# Shaping a nanobody against an ACT domain

The surface this nanobody covers is mostly a face of beta strands, edged by a loop and a helix, on an ACT domain-containing protein from Alphaproteobacteria. All structures and binding effects described here are computed, and none has been measured.

Target: MPDAPAGPKQDAERCVRAIFFVTAPADPSLVPRLVEPFAKLGLTPSRLHISREDGDGAEVSADLRIQDIPANTAHLLEKALRRIVGVRSVIALVE

Starting nanobody: QVQLVESGGGLVQAGGSLRLSCGASGTGGSILLMGWYRQASGKQRELVASIQKDGSTLYADSVKGRFTISRDNAKNTVYLQMNSLKPEDTAVYYCKAMILYRERPQHYWGQGTQVTVSS

Backbone model:
């Protein structure tokens, strides 16, 4: 194997807390798909809250939280959530 | 107490334009997302357009190319420029905001403004 790249590990290896706020149509098939990215990475969210926020009925809001994960893993989760067909917005807060 | 105040609705001829405004006051927290929904008589309220804090936008297919959402973060105000209006755009238009307060997302709605497009 060639020499490994020189240089220090990046901030992406530090552990972070991540919060994802997601809006999507109130389609029952989307609810399990919101948790699937976590399962694929072997992660259990520390909070999963899904509610219907529009009063008249066609939108859900999800609040998905996890802590003590590498920062790069938080970025992978955000990207996976944005790829879900039907998802309208993903707002990621990483601390 | 959070208040969302819409303005700019009214009666307009088909092909015309209107600009809706929604100002948010009393927020106490960070506005993560603002948007416009509409509800025609007898129909379900539907998303028209939204804009995130980072400037990312989303439009319903029925309004793409005709409507533009924008925001002024300094004023906590969102705008909807509506061009090439059609009678099927007639509805009550509602402003919505998602505001983060003490780590909890809170959802607020304006009272709505009527837009009527005559043929």
């Amino acid at each position: 194997m060639p020499d490994a790249p020189a240089g220090p590990k990046q901030d992406a290896e530090r552990c972070v807390r991540a919060i994802f706020f997601v809006t999507a149509p109130a389609d029952p098939s989307l609810v399990p798909r919101l948790v699937e990215p976590f399962a694929k990475l072997g992660l259990t969210p520390s909070r999963l809250h899904i509610s219907r926020e529009d009063g008249d009925g066609a939108e859900v809001s999800a609040d998905l939280r996890i802590q003590d994960i590498p920062a790069n893993t938080a970025h992978l989760l955000e990207k996976a959530l944005r790829r879900i067909v039907g998802v309208r917005s993903v707002i990621a807060l990483v601390e | 107490q959070v208040q969302l105040v819409e303005s700019g609705g009214g009666l307009v001829q088909a092909g015309g334009s209107l600009r809706l405004s929604c100002g948010a006051s009393g927020t106490g927290g960070s506005i993560l997302l603002m948007g416009w929904y509409r509800q025609a008589s007898g129909k379900q309220r539907e998303l028209v357009a939204s804009i995130q804090k980072d400037g990312s936008t989303l439009y319903a297919d029925s309004v793409k190319g005709r409507f533009t959402i924008s925001r002024d973060n300094a004023k906590n105000t969102v705008y909807l420029q509506m061009n090439s209006l059609k009678p099927e755009d007639t509805a009550v238009y509602y402003c919505k905001a998602m505001i983060l307060y003490r780590e909890r997302p809170q959802h607020y709605w304006g009272q709505g403004t009527q837009v009527t497009v005559s043929s």

Numbering runs sequentially along each chain, without an antibody scheme. Each round makes substitutions in the nanobody and compares the result with the reference, the best design so far. CDR1, CDR2 and CDR3 are its binding loops.

## Round 1

Problem: What does G28I+T57I+E103G do across the CDRs?

Solution: Predicted affinity decreases sharply. Glycine 103 keeps the backbone hydrogen bond to target R65 but loses the salt bridges to target R17 and R65. Positions 28 and 57 make no steady contact either way, and no single substitution can be blamed.

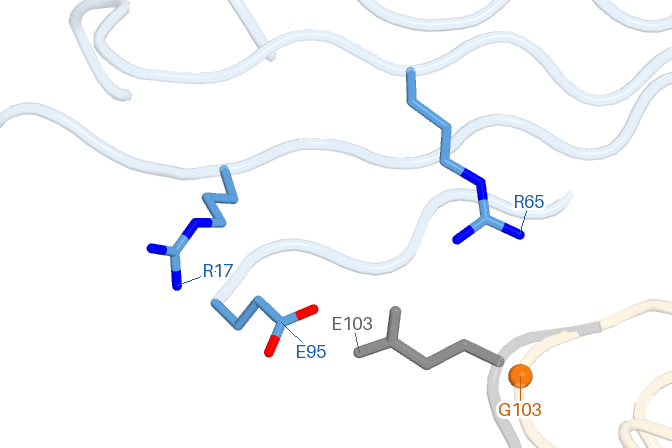
E103G near target R17, R65 and E95, with the old side chain gray, the new orange and the target's residues blue. The close-ups each come from a single predicted structure, whose polar contacts are dashed; the text counts only contacts that most of the models share.

## Round 2

Problem: How does P105R in CDR3 fare?

Solution: The modelled interaction gets much weaker, and no reliable binding mode emerges. Proline rests against target F21 and restricts the backbone; a flexible, charged arginine probably serves neither role.

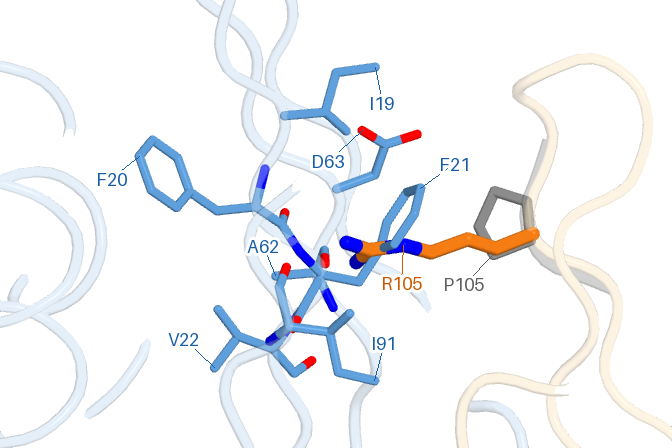
P105R laid onto the reference pose near target F21 and D63.

## Round 3

Problem: What follows from L32I+L33T+R104K, in CDR1 and CDR3?

Solution: Predicted affinity decreases steeply, leaving the nanobody's placement uncertain. In the reference, its L32 lies against target F21 and I91, while its L33 grazes the strands. Branching nearer the backbone may spoil that fit. Lysine keeps position 104 positive.

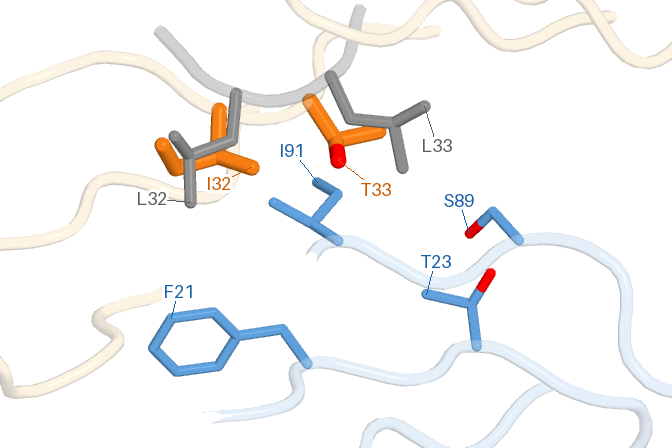
L32I+L33T with target F21, T23, S89 and I91.

## Round 4

Problem: What about L32S alone?

Solution: The modelled interaction becomes far weaker, with no dependable pose. Small, polar serine presumably cannot cover the hydrophobic target residues F21 and I91 as leucine does.

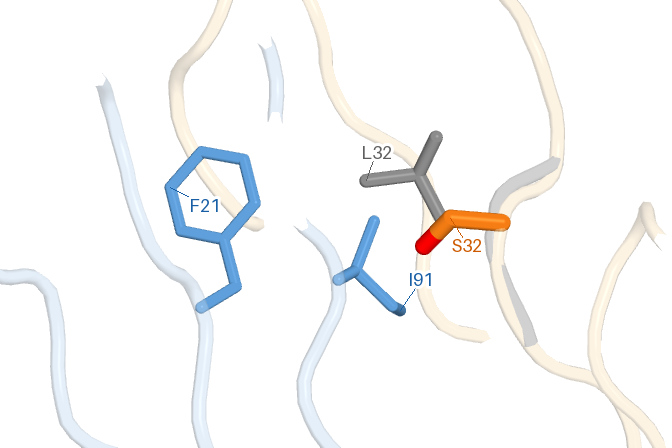
L32S laid onto the reference pose beside target F21 and I91.

## Round 5

Problem: How does CDR3 respond to R104E+Q106Y?

Solution: Predicted affinity increases, making this the reference. Arginine 104 sits near the like-charged target R47, whereas glutamate forms salt bridges with target R47 and R65, despite the nearby target D63. The nanobody's E103 gives up its own bridge to R65. Position 106 makes no steady contact, so charge reversal is the likelier cause, though it is not isolated.

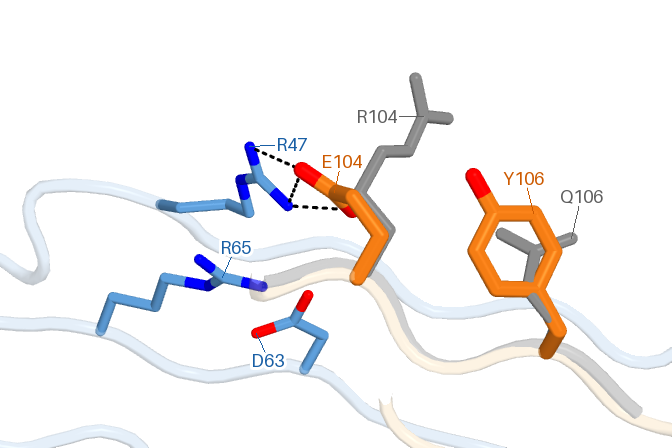
R104E+Q106Y with target R47, D63 and R65.

## Round 6

Problem: What does S56R do in CDR2?

Solution: The modelled interaction gets stronger, and R56 is carried forward. Serine has no steady partner, but arginine reaches R82 on the target's helix. Arginines can stack despite their shared charge, so packing may outweigh repulsion here.

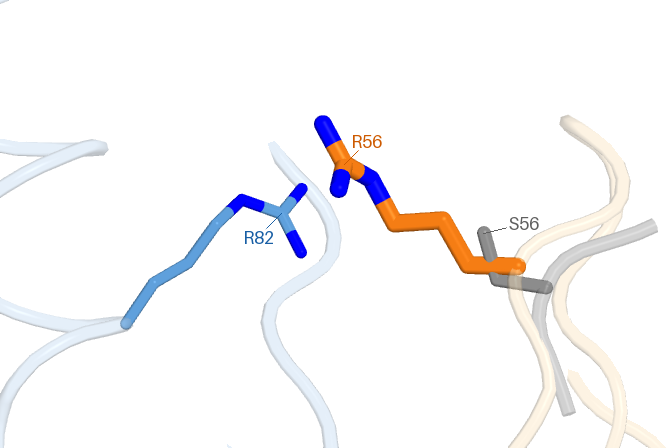
S56R beside target R82.

## Round 7

Problem: Where does R56I+L58N+E103G, in CDR2 and CDR3, lead?

Solution: Predicted affinity stays about level, and the reference stands. Isoleucine only brushes target R82, asparagine trades packing on target R88 for a hydrogen bond to its backbone, and glycine loses the bridge to target R17. Losses and gains may cancel, and E103 appears dispensable in this setting.

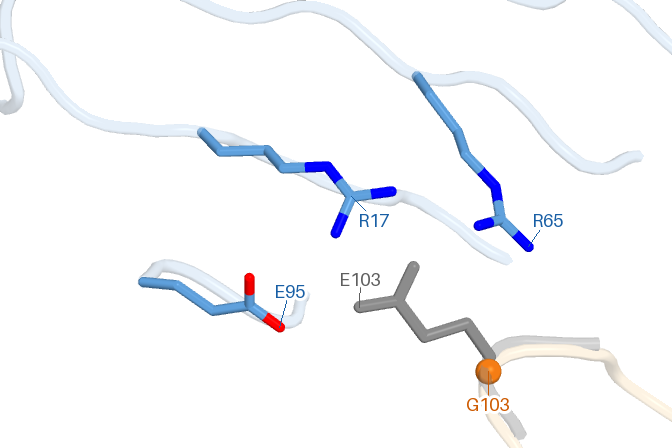
E103G with target R17, R65 and E95.

## Round 8

Problem: What is the effect of L32F?

Solution: The modelled interaction weakens. Phenylalanine keeps target I91 but exchanges target F21 for L93. Being hydrophobic seems insufficient here, with leucine's shape also mattering.

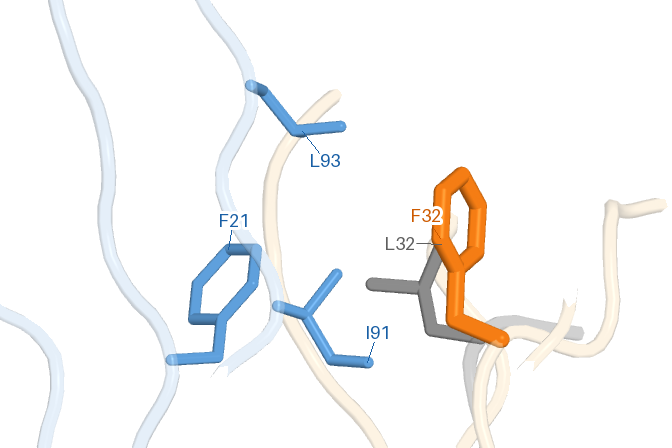
L32F with target F21, I91 and L93.

## Round 9

Problem: How does Q52L+E103Q, in CDR2 and CDR3, compare?

Solution: Predicted affinity decreases markedly. Leucine 52 still meets target I91 but loses target S89 and the hydrogen bond to the backbone of target V90. Glutamine 103 reduces the salt bridge with target R17 to a hydrogen bond. Either could contribute.

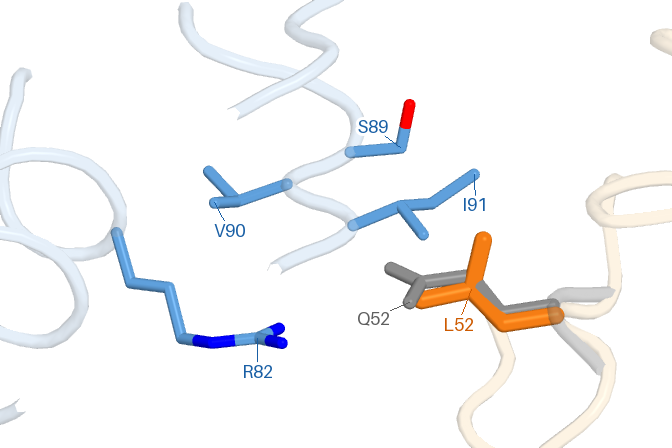
Q52L with target R82, S89, V90 and I91.

## Round 10

Problem: What comes of R56Q+E104S?

Solution: The modelled interaction gets weaker. Serine 104 forfeits the salt bridges to target R47 and R65, while glutamine 56 hydrogen-bonds to target R82 instead of packing against it.

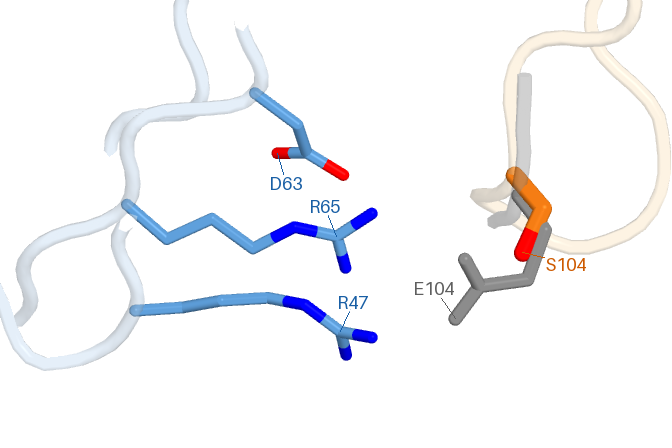
E104S with target R47, D63 and R65.

## Round 11

Problem: And R56Q by itself?

Solution: Predicted affinity decreases. The hydrogen bond to target R82 apparently cannot replace arginine's packing, and the nanobody's Q52 also loses hold of target S89 and V90. The previous round's decline therefore need not come from E104S.

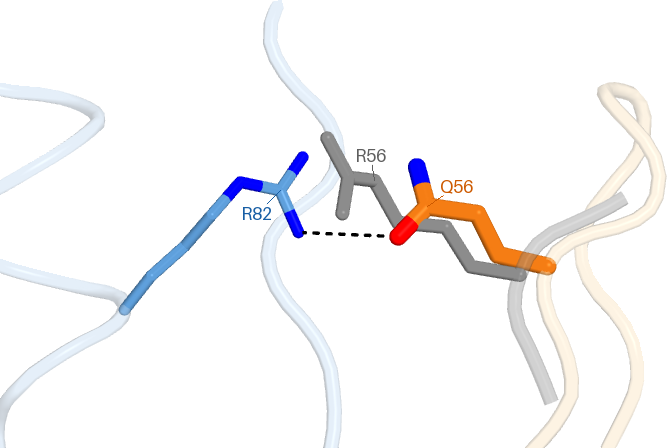
R56Q beside target R82.

## Round 12

Problem: What happens with P105D?

Solution: The modelled interaction is much weaker, with no trustworthy pose. Both charges now fare poorly here, suggesting that proline's rigidity or its nonpolar contact with target F21 is what counts.

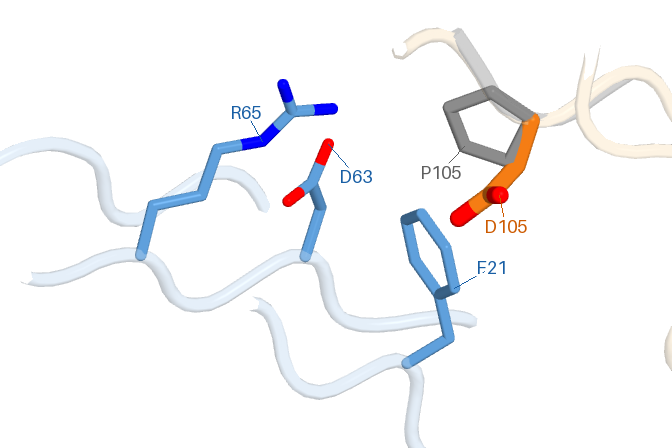
P105D laid onto the reference pose near target F21, D63 and R65.

## Round 13

Problem: What does L32V+L33W+L58D do in CDR1 and CDR2?

Solution: Predicted affinity decreases greatly. The shorter valine loses target F21 and hardly reaches target I91, and tryptophan moves position 33's contact from target S89 to I91. Aspartate only skims target R88, forming no salt bridge to replace leucine's packing.

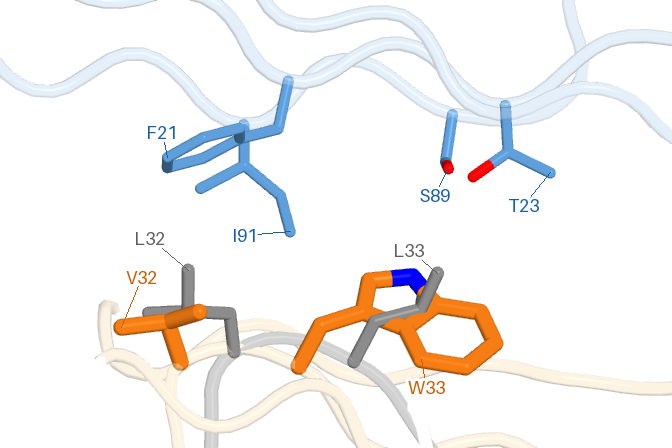
L32V+L33W with target F21, T23, S89 and I91.

## Round 14

Problem: How does L32E+L100N, in CDR1 and CDR3, turn out?

Solution: The modelled interaction gets far weaker, and the binding mode is unresolved. Both leucines cover target F21, where charged or polar replacements would probably be costly to bury.

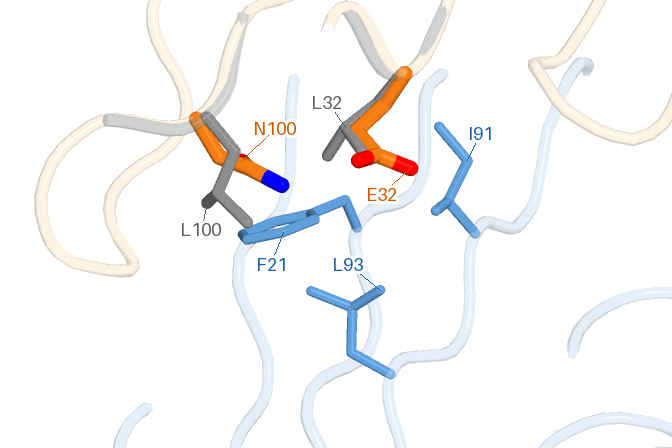
L32E+L100N laid onto the reference pose near target F21, I91 and L93.

## Round 15

Problem: What results from L33M+R56Y?

Solution: Predicted affinity decreases sharply. Methionine contacts target I91 in place of S89, and the nanobody's Q52 loses target S89 and V90. Tyrosine still lies against target R82, so the contacts do not fully explain so large a drop.

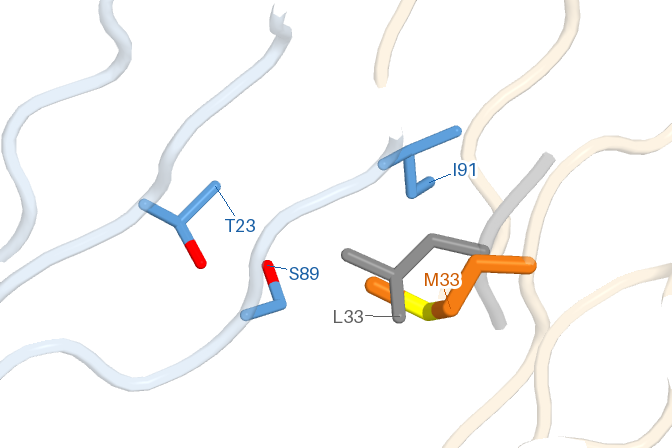
L33M with target T23, S89 and I91.

## Round 16

Problem: What if R56S+E104R restores these starting residues?

Solution: The modelled interaction weakens. Serine loses target R82, and arginine loses the bridges to target R47 and R65, although the nanobody's E103 regains its bridge to R65. Its Y106 remains, and evidently cannot sustain the earlier gains alone.

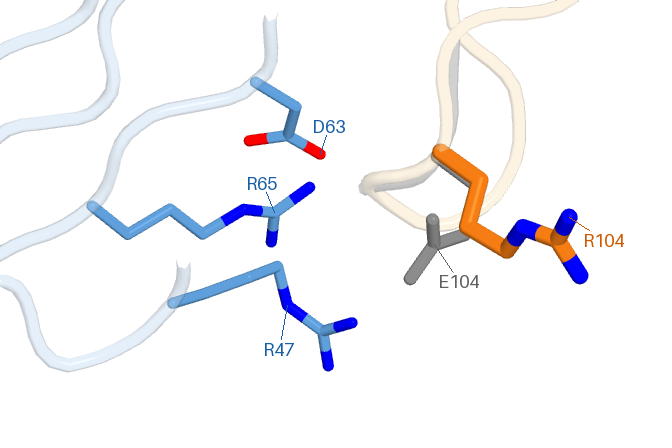
E104R with target R47, D63 and R65.

## Round 17

Problem: How does L33Y+M98H, in CDR1 and CDR3, fare?

Solution: Predicted affinity decreases steeply, and no convincing pose remains. In the reference, leucine 33 rests on target S89 and methionine 98 on target F21. Stiff, partly polar rings may fit these spaces poorly.

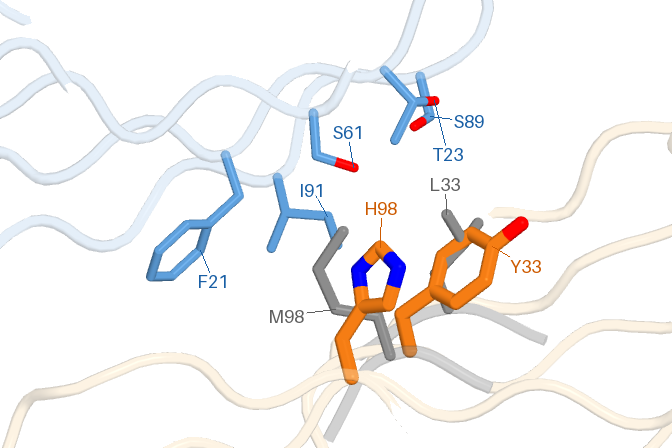
L33Y+M98H with target F21, T23, S89 and I91.

## Round 18

Problem: What does Q52S+K53H+L58Y do in CDR2?

Solution: The modelled interaction gets stronger, and this becomes the reference. Serine drops glutamine's contacts with target S89 and V90 and scarcely touches target I91, which histidine 53 now packs against, where lysine had no steady partner. Tyrosine keeps the contact with target R88, and its ring may suit that positive side chain. The nanobody's K96 and W109 also gain a salt bridge and a hydrogen bond, respectively, to target D54. The credit cannot be divided.

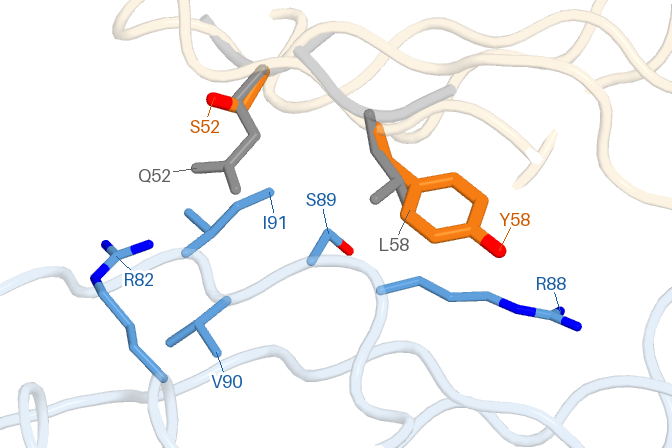
Q52S+L58Y with target R82, R88, S89, V90 and I91.

## What the target wants

The best design carries Q52S+K53H+S56R+L58Y+R104E+Q106Y, and its predicted affinity is far above the starting nanobody's.

Final nanobody: QVQLVESGGGLVQAGGSLRLSCGASGTGGSILLMGWYRQASGKQRELVASISHDGRTYYADSVKGRFTISRDNAKNTVYLQMNSLKPEDTAVYYCKAMILYREEPYHYWGQGTQVTVSS

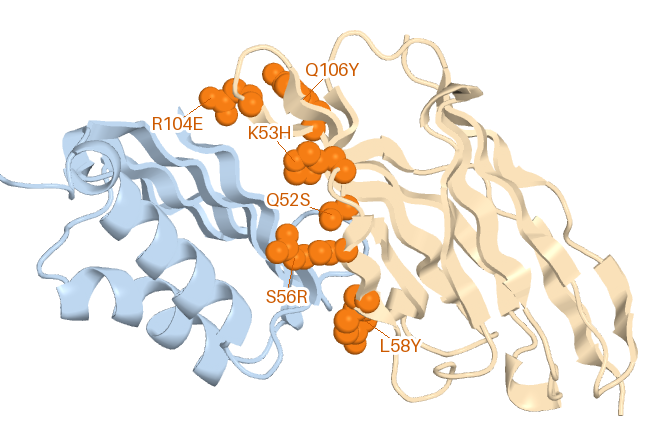
The final complex, target pale blue and nanobody pale orange, with side chains that differ from the start as orange spheres.

The predictions favor close-fitting nonpolar cover for target F21 and I91, supplied by the nanobody's L32, L33, M98, L100 and P105. Around that core, they favor glutamate at 104 for target R47 and R65, and arginine at 56 against target R82. The nanobody's H53 on target I91 and Y58 on target R88 are supported only together with S52. Its Y37, K96 and W109 engage the target's acidic E59 and D54, though their contribution is untested.

The predictions argue against charge at 105, glutamine at 56, and a smaller polar or larger aromatic residue at 32. Every design that replaces the nanobody's L33, M98 or L100 also has much lower predicted affinity, but always alongside other substitutions.